The target is the YlqD protein from Salsuginibacillus, possibly a single domain of it.

Target sequence: MKIKKQAVVKQVLTPSYREKLNEELETKRRRLQTEIEQLEFQLQQRIKENSDPKRRRFLKEKYEKEMKERKEKIERSSFQASRIEALPDDTELPVDRVDVEAHVEVGDVWDDVYQEDEIIVEDGRVKAIRKRGET

Starting nanobody, numbered sequentially along the chain: QVQLVESGGGLVQAGGSLRLSCAASGYISDIFDIGWYRQAPGKERELVAGIIIATDSTYYADSVKGRFTISRDNAKNTVYLQMNSLKPEDTAVYYCAALTLGELFEYYWGQGTQVTVSS

This is the structural model for those sequences.
Amino acid sequence: MKIKKQAVVKQVLTPSYREKLNEELETKRRRLQTEIEQLEFQLQQRIKENSDPKRRRFLKEKYEKEMKERKEKIERSSFQASRIEALPDDTELPVDRVDVEAHVEVGDVWDDVYQEDEIIVEDGRVKAIRKRGET
Amino acid sequence: QVQLVESGGGLVQAGGSLRLSCAASGYISDIFDIGWYRQAPGKERELVAGIIIATDSTYYADSVKGRFTISRDNAKNTVYLQMNSLKPEDTAVYYCAALTLGELFEYYWGQGTQVTVSS
């Protein structure tokens, strides 16, 4: 009898894949920096439209909170990049999930049949297909 | 989709110890690293410690090196933070966090557990 289960896709950390990951993290940081700049501009416009000191303080606190949150995400992204840089080449990193088929027969150990498979990809090619926990 | 549940927080005197636990469930095979952040009142959430699943490599904030130890039990999908030689400045809400490397580098957070260190 056929059932559906999932496999984890793992990418081999090659020099090419390192470059791809760092580029994705840098793009995320650039987007967050652009959002901070937009928030600064919006704050300046809102302050110009409001002369009440109490209203200006409220607006400043609101926008500074939003900008602070994005600055924290940039910091975490930079730390993520340094963690990846420190990893050995050929480390296998989980990056995705896909559906796969499994066969089940009377007498099978259910956990063994349903445990996730691993699909190992290296620079665009399937390098290995393993059951989770096999070496 | 990863769910994290923290436990083990509480009140302790300076110099004391606590052990925090973080139980992970859901798509746990997607986790790149898992660890702990903390947030004191009026401060930013800051890294405490973490472990990279693929290599079991650990990392620590400078402020906790030598006092805190992160470990995991793969059979229970649980990460532990052993906190020794606790100081009043360690008082914070401690959050378990997992990072997945999918398209957007997504963080998953627990609800937080309070740690209070009295002088």

All structures and effects on binding described here come from computation, and none has been measured.

## Variant 1: L101S + Y107G

Both edits fall in the binder's CDR3, where L101 rests on target L93, and Y107 lies against target R76 and hydrogen-bonds to Q80. The modelled interface deteriorates sharply. The nanobody adopts a different pose, with S101 against target P94 and G107 scarcely reaching R76 or Q80. Removing two large side chains probably costs too much contact, though their shares cannot be separated.

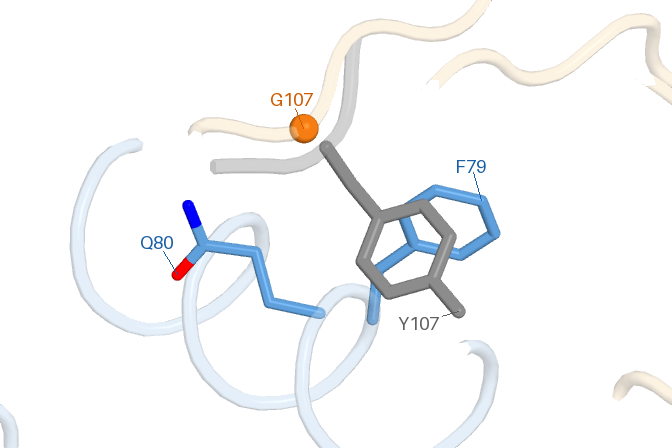
Y107G near target F79 and Q80, with the old binder laid onto the new pose, the old side chain in gray, the new in orange and target residues in blue. Here and below, any dashes link polar atoms that lie close in one sampled model; some don't hold up in repeat predictions, and the text doesn't count them.

## Variant 2: G102F + Y107D

In the starting design's CDR3, G102 only grazes target V95, while Y107 contacts target R76 and Q80. The pair is predicted to improve binding and becomes the running best. F102 spreads over the target strand from P94 to R97, and D107 forms a salt bridge with R76. Added surface contact and complementary charge are both plausible causes.

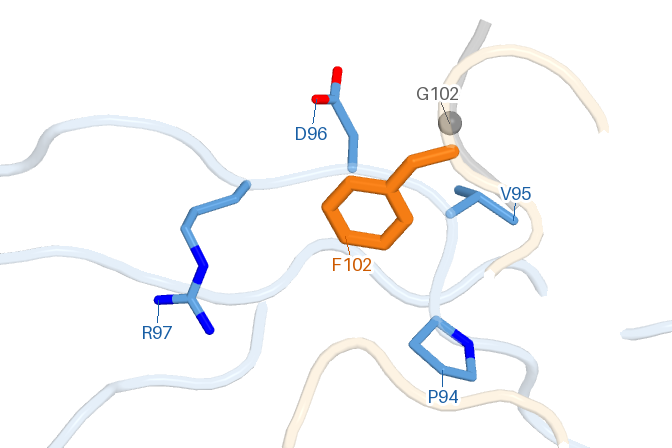
G102F with target P94, V95, D96 and R97.

## Variant 3: Y27S + S29H + Y59A + F102M

In CDR1, Y27 hydrogen-bonds to target Q6 and leans on R97, and S29 hydrogen-bonds to target E116. Y59 in CDR2 covers target F79 and R83, and F102 covers the strand. These edits are predicted to impair binding severely. S27 and A59 lose nearly all contact, H29 turns to target R132, and M102 no longer reaches R97. Losing three aromatic rings and the bond to E116 offers several possible explanations.

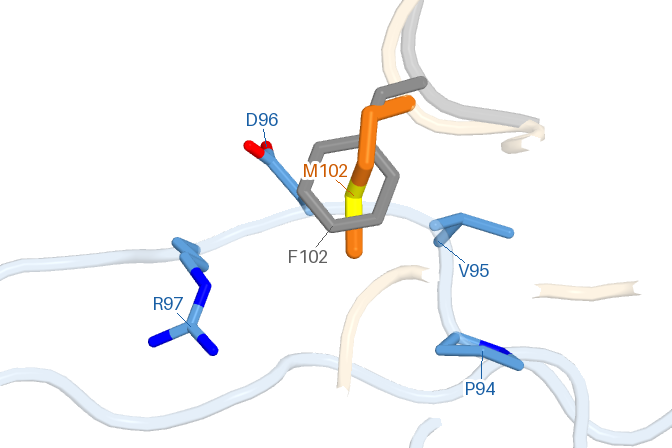
F102M with target P94, V95, D96 and R97.

## Variant 4: F102W + L104E

Binder F102 lies along target P94 to R97, and L104, also in CDR3, touches helix residues E24 and L25. Here the modelled interface deteriorates greatly. W102 retains only V95, while E104 makes a salt bridge with target R31 and a backbone hydrogen bond to K28. The bulkier ring may fit poorly, or the new charge may draw the loop out of place.

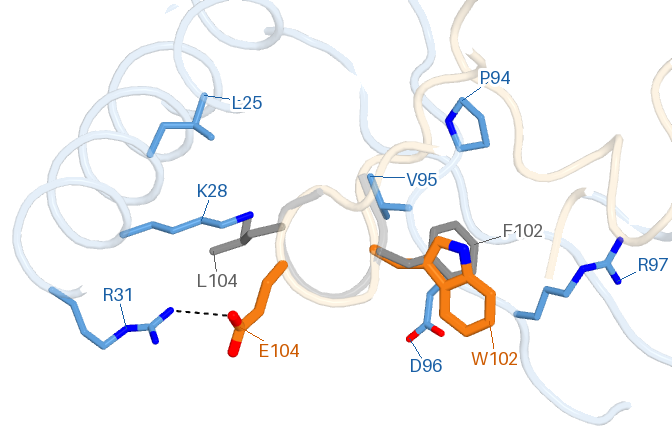
F102W + L104E with target L25, K28, R31 and P94 to R97.

## Variant 5: S29Y

The small hydroxyl side chain of binder S29 hydrogen-bonds to E116 in a target loop. Tyrosine is predicted to impair binding substantially, so variant 2 remains the running best. Y29 settles against target R132, the bond to E116 disappears and the pose shifts. This site seems to suit a short hydrogen-bond donor better than a large ring.

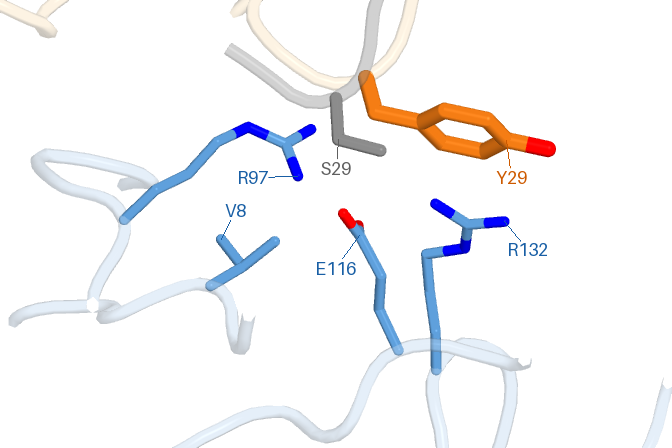
S29Y with target V8, R97, E116 and R132.

## Variant 6: D33E

D33 in CDR1 hydrogen-bonds to Q80 on a target helix. With glutamate, the modelled interface improves, and the edit joins the running best. E33 keeps that bond and also lies against target R83, forming a salt bridge. The extra methylene probably lets the carboxylate reach both partners, outweighing the binder's lost contacts with target F79.

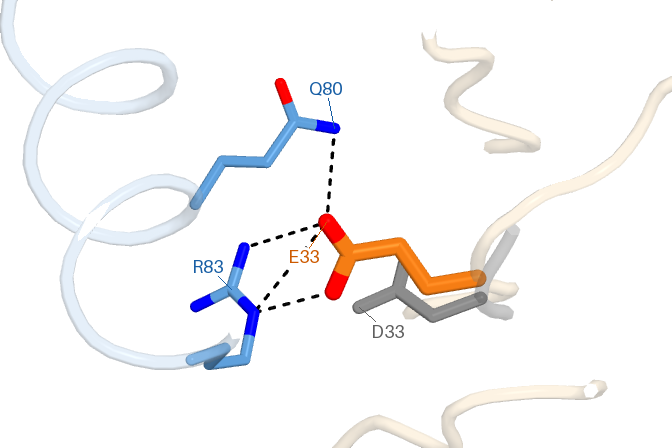
D33E with target Q80 and R83.

## Variant 7: E33H

Binder E33 engages both Q80 and R83 on the target. Histidine is predicted to impair binding heavily. H33 merely brushes F79 and Q80, and the salt bridge is gone. A mostly neutral ring presumably cannot replace a flexible acid beside an arginine.

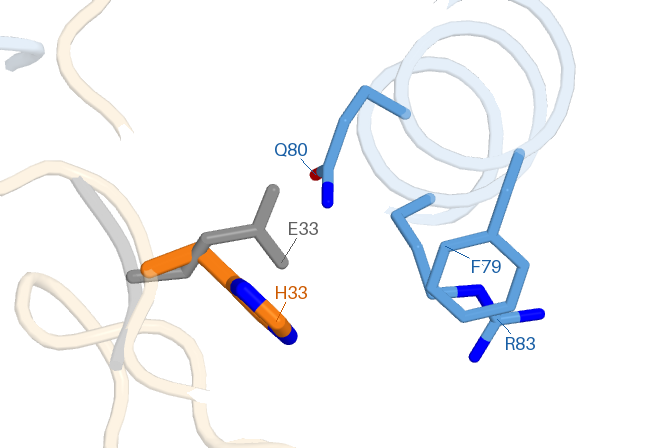
E33H with target F79, Q80 and R83.

## Variant 8: D30E + I52D

D30 in CDR1 forms a salt bridge with target R97, and I52 in CDR2 sits against target R83 and L87. The modelled interface deteriorates drastically. No reliable pose emerges, so the new contacts cannot be read. Placing a charge against hydrophobic L87 could be costly, but the longer acid at position 30 may also contribute.

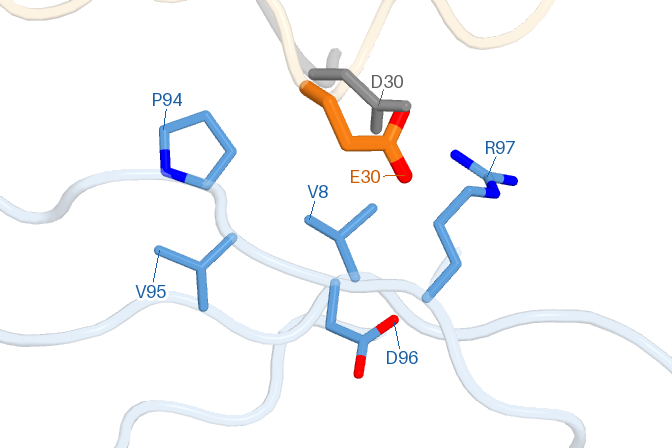
D30E with target V8 and P94 to R97.

## Variant 9: F105Y

F105 in CDR3 rests on target E24, L25 and K28, and makes a backbone hydrogen bond to K28. Adding a hydroxyl leaves predicted binding about the same, and the edit is not kept. Surprisingly, Y105 holds no consistent contact with the target. The contacts do not explain why this loss costs so little.

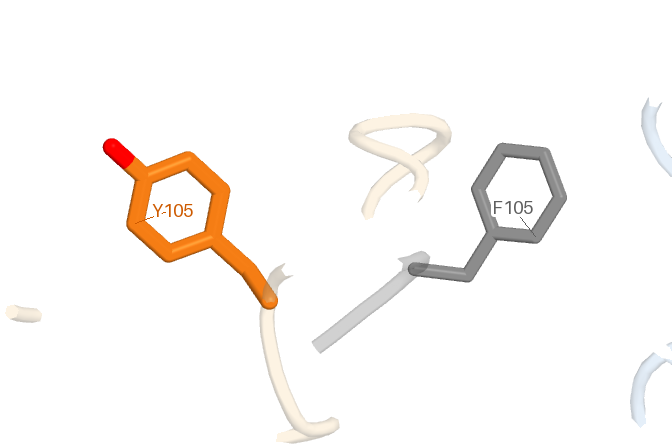
F105Y, with the old binder laid onto the new pose and no target residues drawn.

## Variant 10: F32L

F32 in CDR1 nestles among target Q80, I84, L87 and L93. A large deterioration of the modelled interface follows the switch to leucine. L32 only skims I84 and L93, and neighbouring binder E33 loses its hold on Q80 and R83. The ring probably both fills this largely hydrophobic patch and keeps E33 in position.

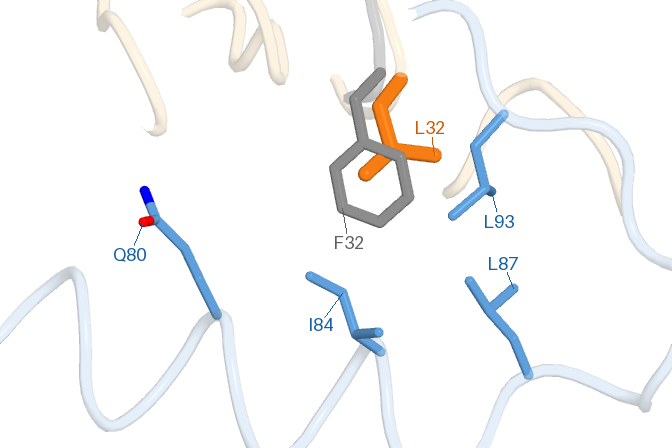
F32L with target Q80, I84, L87 and L93.

## Variant 11: Y59I

Binder Y59 lies against target R83 and hydrogen-bonds to it. Isoleucine is predicted to impair binding. I59 touches target F79 and R83 but cannot form the hydrogen bond, and binder E33 loses its bond to Q80. Tyrosine may help organize the polar contacts around R83 in a way that a purely hydrophobic side chain cannot.

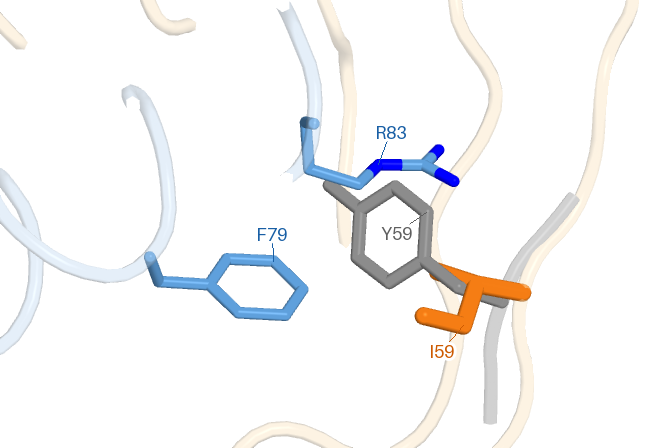
Y59I with target F79 and R83.

## Variant 12: S29F + E33N + F102P + L104Q

Binder S29 bonds to target E116, E33 to Q80 and R83, and F102 covers P94 to R97, while L104 hardly meets K28. The modelled interface deteriorates markedly. The pose shifts: F29 moves to target D96, N33 has no stable partner, P102 crosses to the helices around L25 and I84, and Q104 stays marginal. The outcome fits the earlier losses at positions 29 and 33, although proline may also reshape CDR3.

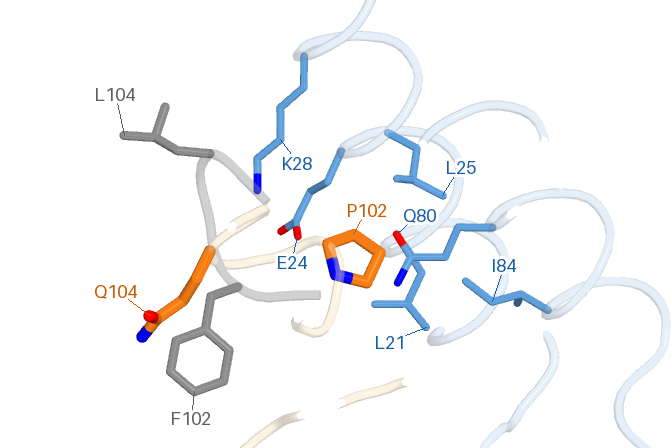
F102P + L104Q with target L21, E24, L25, K28, Q80 and I84, the old binder laid onto the new pose.

## Variant 13: Y27W

Binder Y27 hydrogen-bonds to target Q6 and leans on R97. Predicted binding is essentially unchanged with tryptophan, and variant 6 stays the running best. W27 keeps the R97 contact without the bond to Q6, which suggests that this bond is dispensable when a ring still covers the arginine.

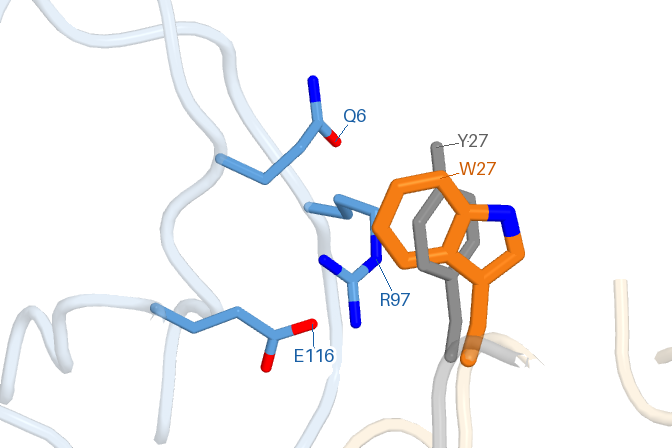
Y27W with target Q6, R97 and E116.

## Variant 14: D30L + D56S + L104G + D107E

Binder D30 and D107 form salt bridges with target R97 and R76, respectively. D56 in CDR2 has no lasting contact, and L104 only brushes target K28. Together the edits are predicted to improve binding, and all four enter the running best.

L30 trades its salt bridge for nonpolar contact with target D96 and R97. E107 keeps the R76 bridge, lies along that arginine and adds a hydrogen bond to Q80. S56 and G104 make little or no contact. The gain plausibly comes from positions 30 and 107, but no edit is tested alone.

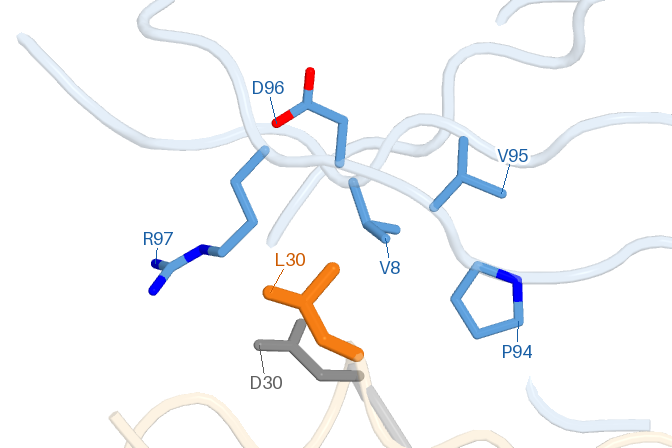
D30L with target V8 and P94 to R97.

## Variant 15: I52V + L101T

Binder I52 touches target L87, and L101 rests on target L93 and V95. With these smaller residues, the modelled interface deteriorates. V52 falls almost out of reach, and T101 swaps its hydrophobic contacts for a hydrogen bond to the backbone of target P94. That bond apparently fails to repay the packing lost at the two sites.

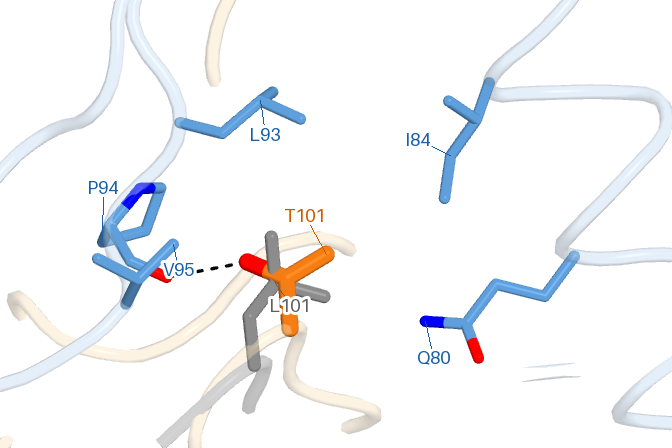
L101T with target Q80, I84, L93, P94 and V95.

## Variant 16: L30D + T55V + E103R + E107Y

Binder L30 lies on target D96 and R97, and E107 engages R76 and Q80. T55 in CDR2 grazes target L87, P88 and T91, while E103 in CDR3 has no regular partner. The combination is predicted to impair binding. D30 regains the R97 salt bridge, V55 meets L87, and R103 remains free. Y107 contacts both R76 and Q80 but cannot make a salt bridge. Undoing two earlier edits is a likely cause, though the other two may matter.

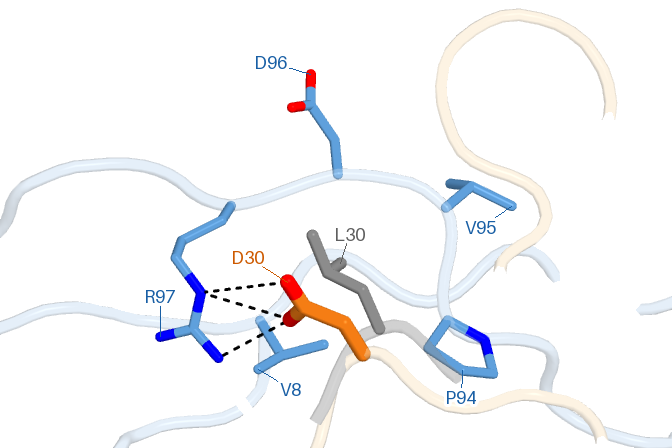
L30D with target V8 and P94 to R97.

## Variant 17: F102D

In the running best, binder F102 touches target V95 and D96. Aspartate makes little difference to the modelled interface and is not carried forward. D102 barely reaches V95, so the ring appears dispensable in this design. That cautions against crediting F102 for the gain in variant 2, or blaming its loss alone in variants 3, 4 and 12.

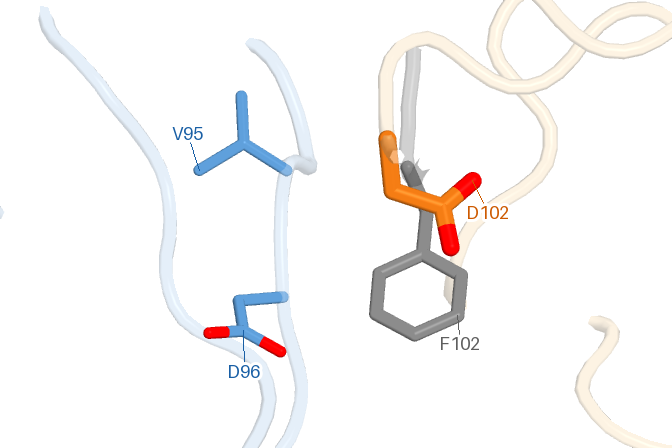
F102D with target V95 and D96.

## Variant 18: Y27D + L99Y + L101F + F105Y

Binder Y27 leans on target R97. In CDR3, L99 touches target Q80, L101 touches L93 and V95, and F105 contacts L21, E24, L25, K28 and I84. This set is predicted to impair binding. D27 forms a salt bridge with R97, Y99 stays on Q80, and Y105 keeps only L25 and K28. F101 extends to L21 and I84, while binder F32 loses I84, L87 and L93. The enlarged CDR3 side chains may crowd F32 out of its patch.

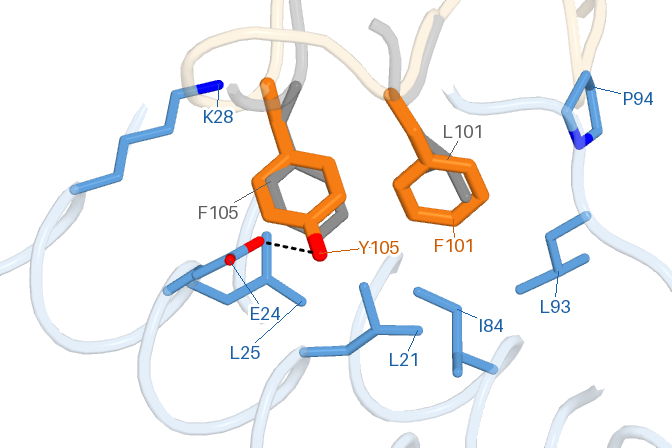
F105Y + L101F with target L21, E24, L25, K28, I84, L93 and P94.

## What this target wants from a binder

The overall best is variant 14, which carries D30L + D33E + D56S + G102F + L104G + Y107E relative to the start. Its interface is modelled with confidence, and it is predicted to bind far better than the starting nanobody.

Final sequence: QVQLVESGGGLVQAGGSLRLSCAASGYISLIFEIGWYRQAPGKERELVAGIIIATSSTYYADSVKGRFTISRDNAKNTVYLQMNSLKPEDTAVYYCAALTLFEGFEEYWGQGTQVTVSS

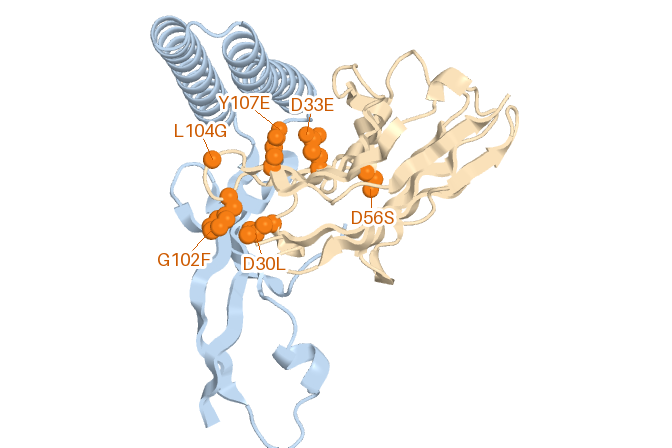
The final complex, with the target in pale blue, the binder in pale orange and side chains that differ from the start as orange spheres.

The predictions favor a hydrophobic centre flanked by polar contacts. Single edits give the firmest evidence: the binder does best with phenylalanine at 32 against target I84, L87 and L93, glutamate at 33 and tyrosine at 59 against R83, and a small serine at 29 bonding to E116.

Combined edits suggest an acid at binder position 107 for target R76, leucine at 30 over D96 and R97, and medium-sized hydrophobic residues at 52 and 101 for L87, L93 and V95. Positions 27, 102 and 105 each tolerate the one substitution tested alone.

The predictions disfavor bulk at 29, loss of the acid at 33, and shrinking or crowding the hydrophobic centre. A new salt bridge is no guarantee of a gain: those to target R83 and R76 accompany modelled improvements, whereas those added at R31 and R97 appear in variants predicted to bind less well.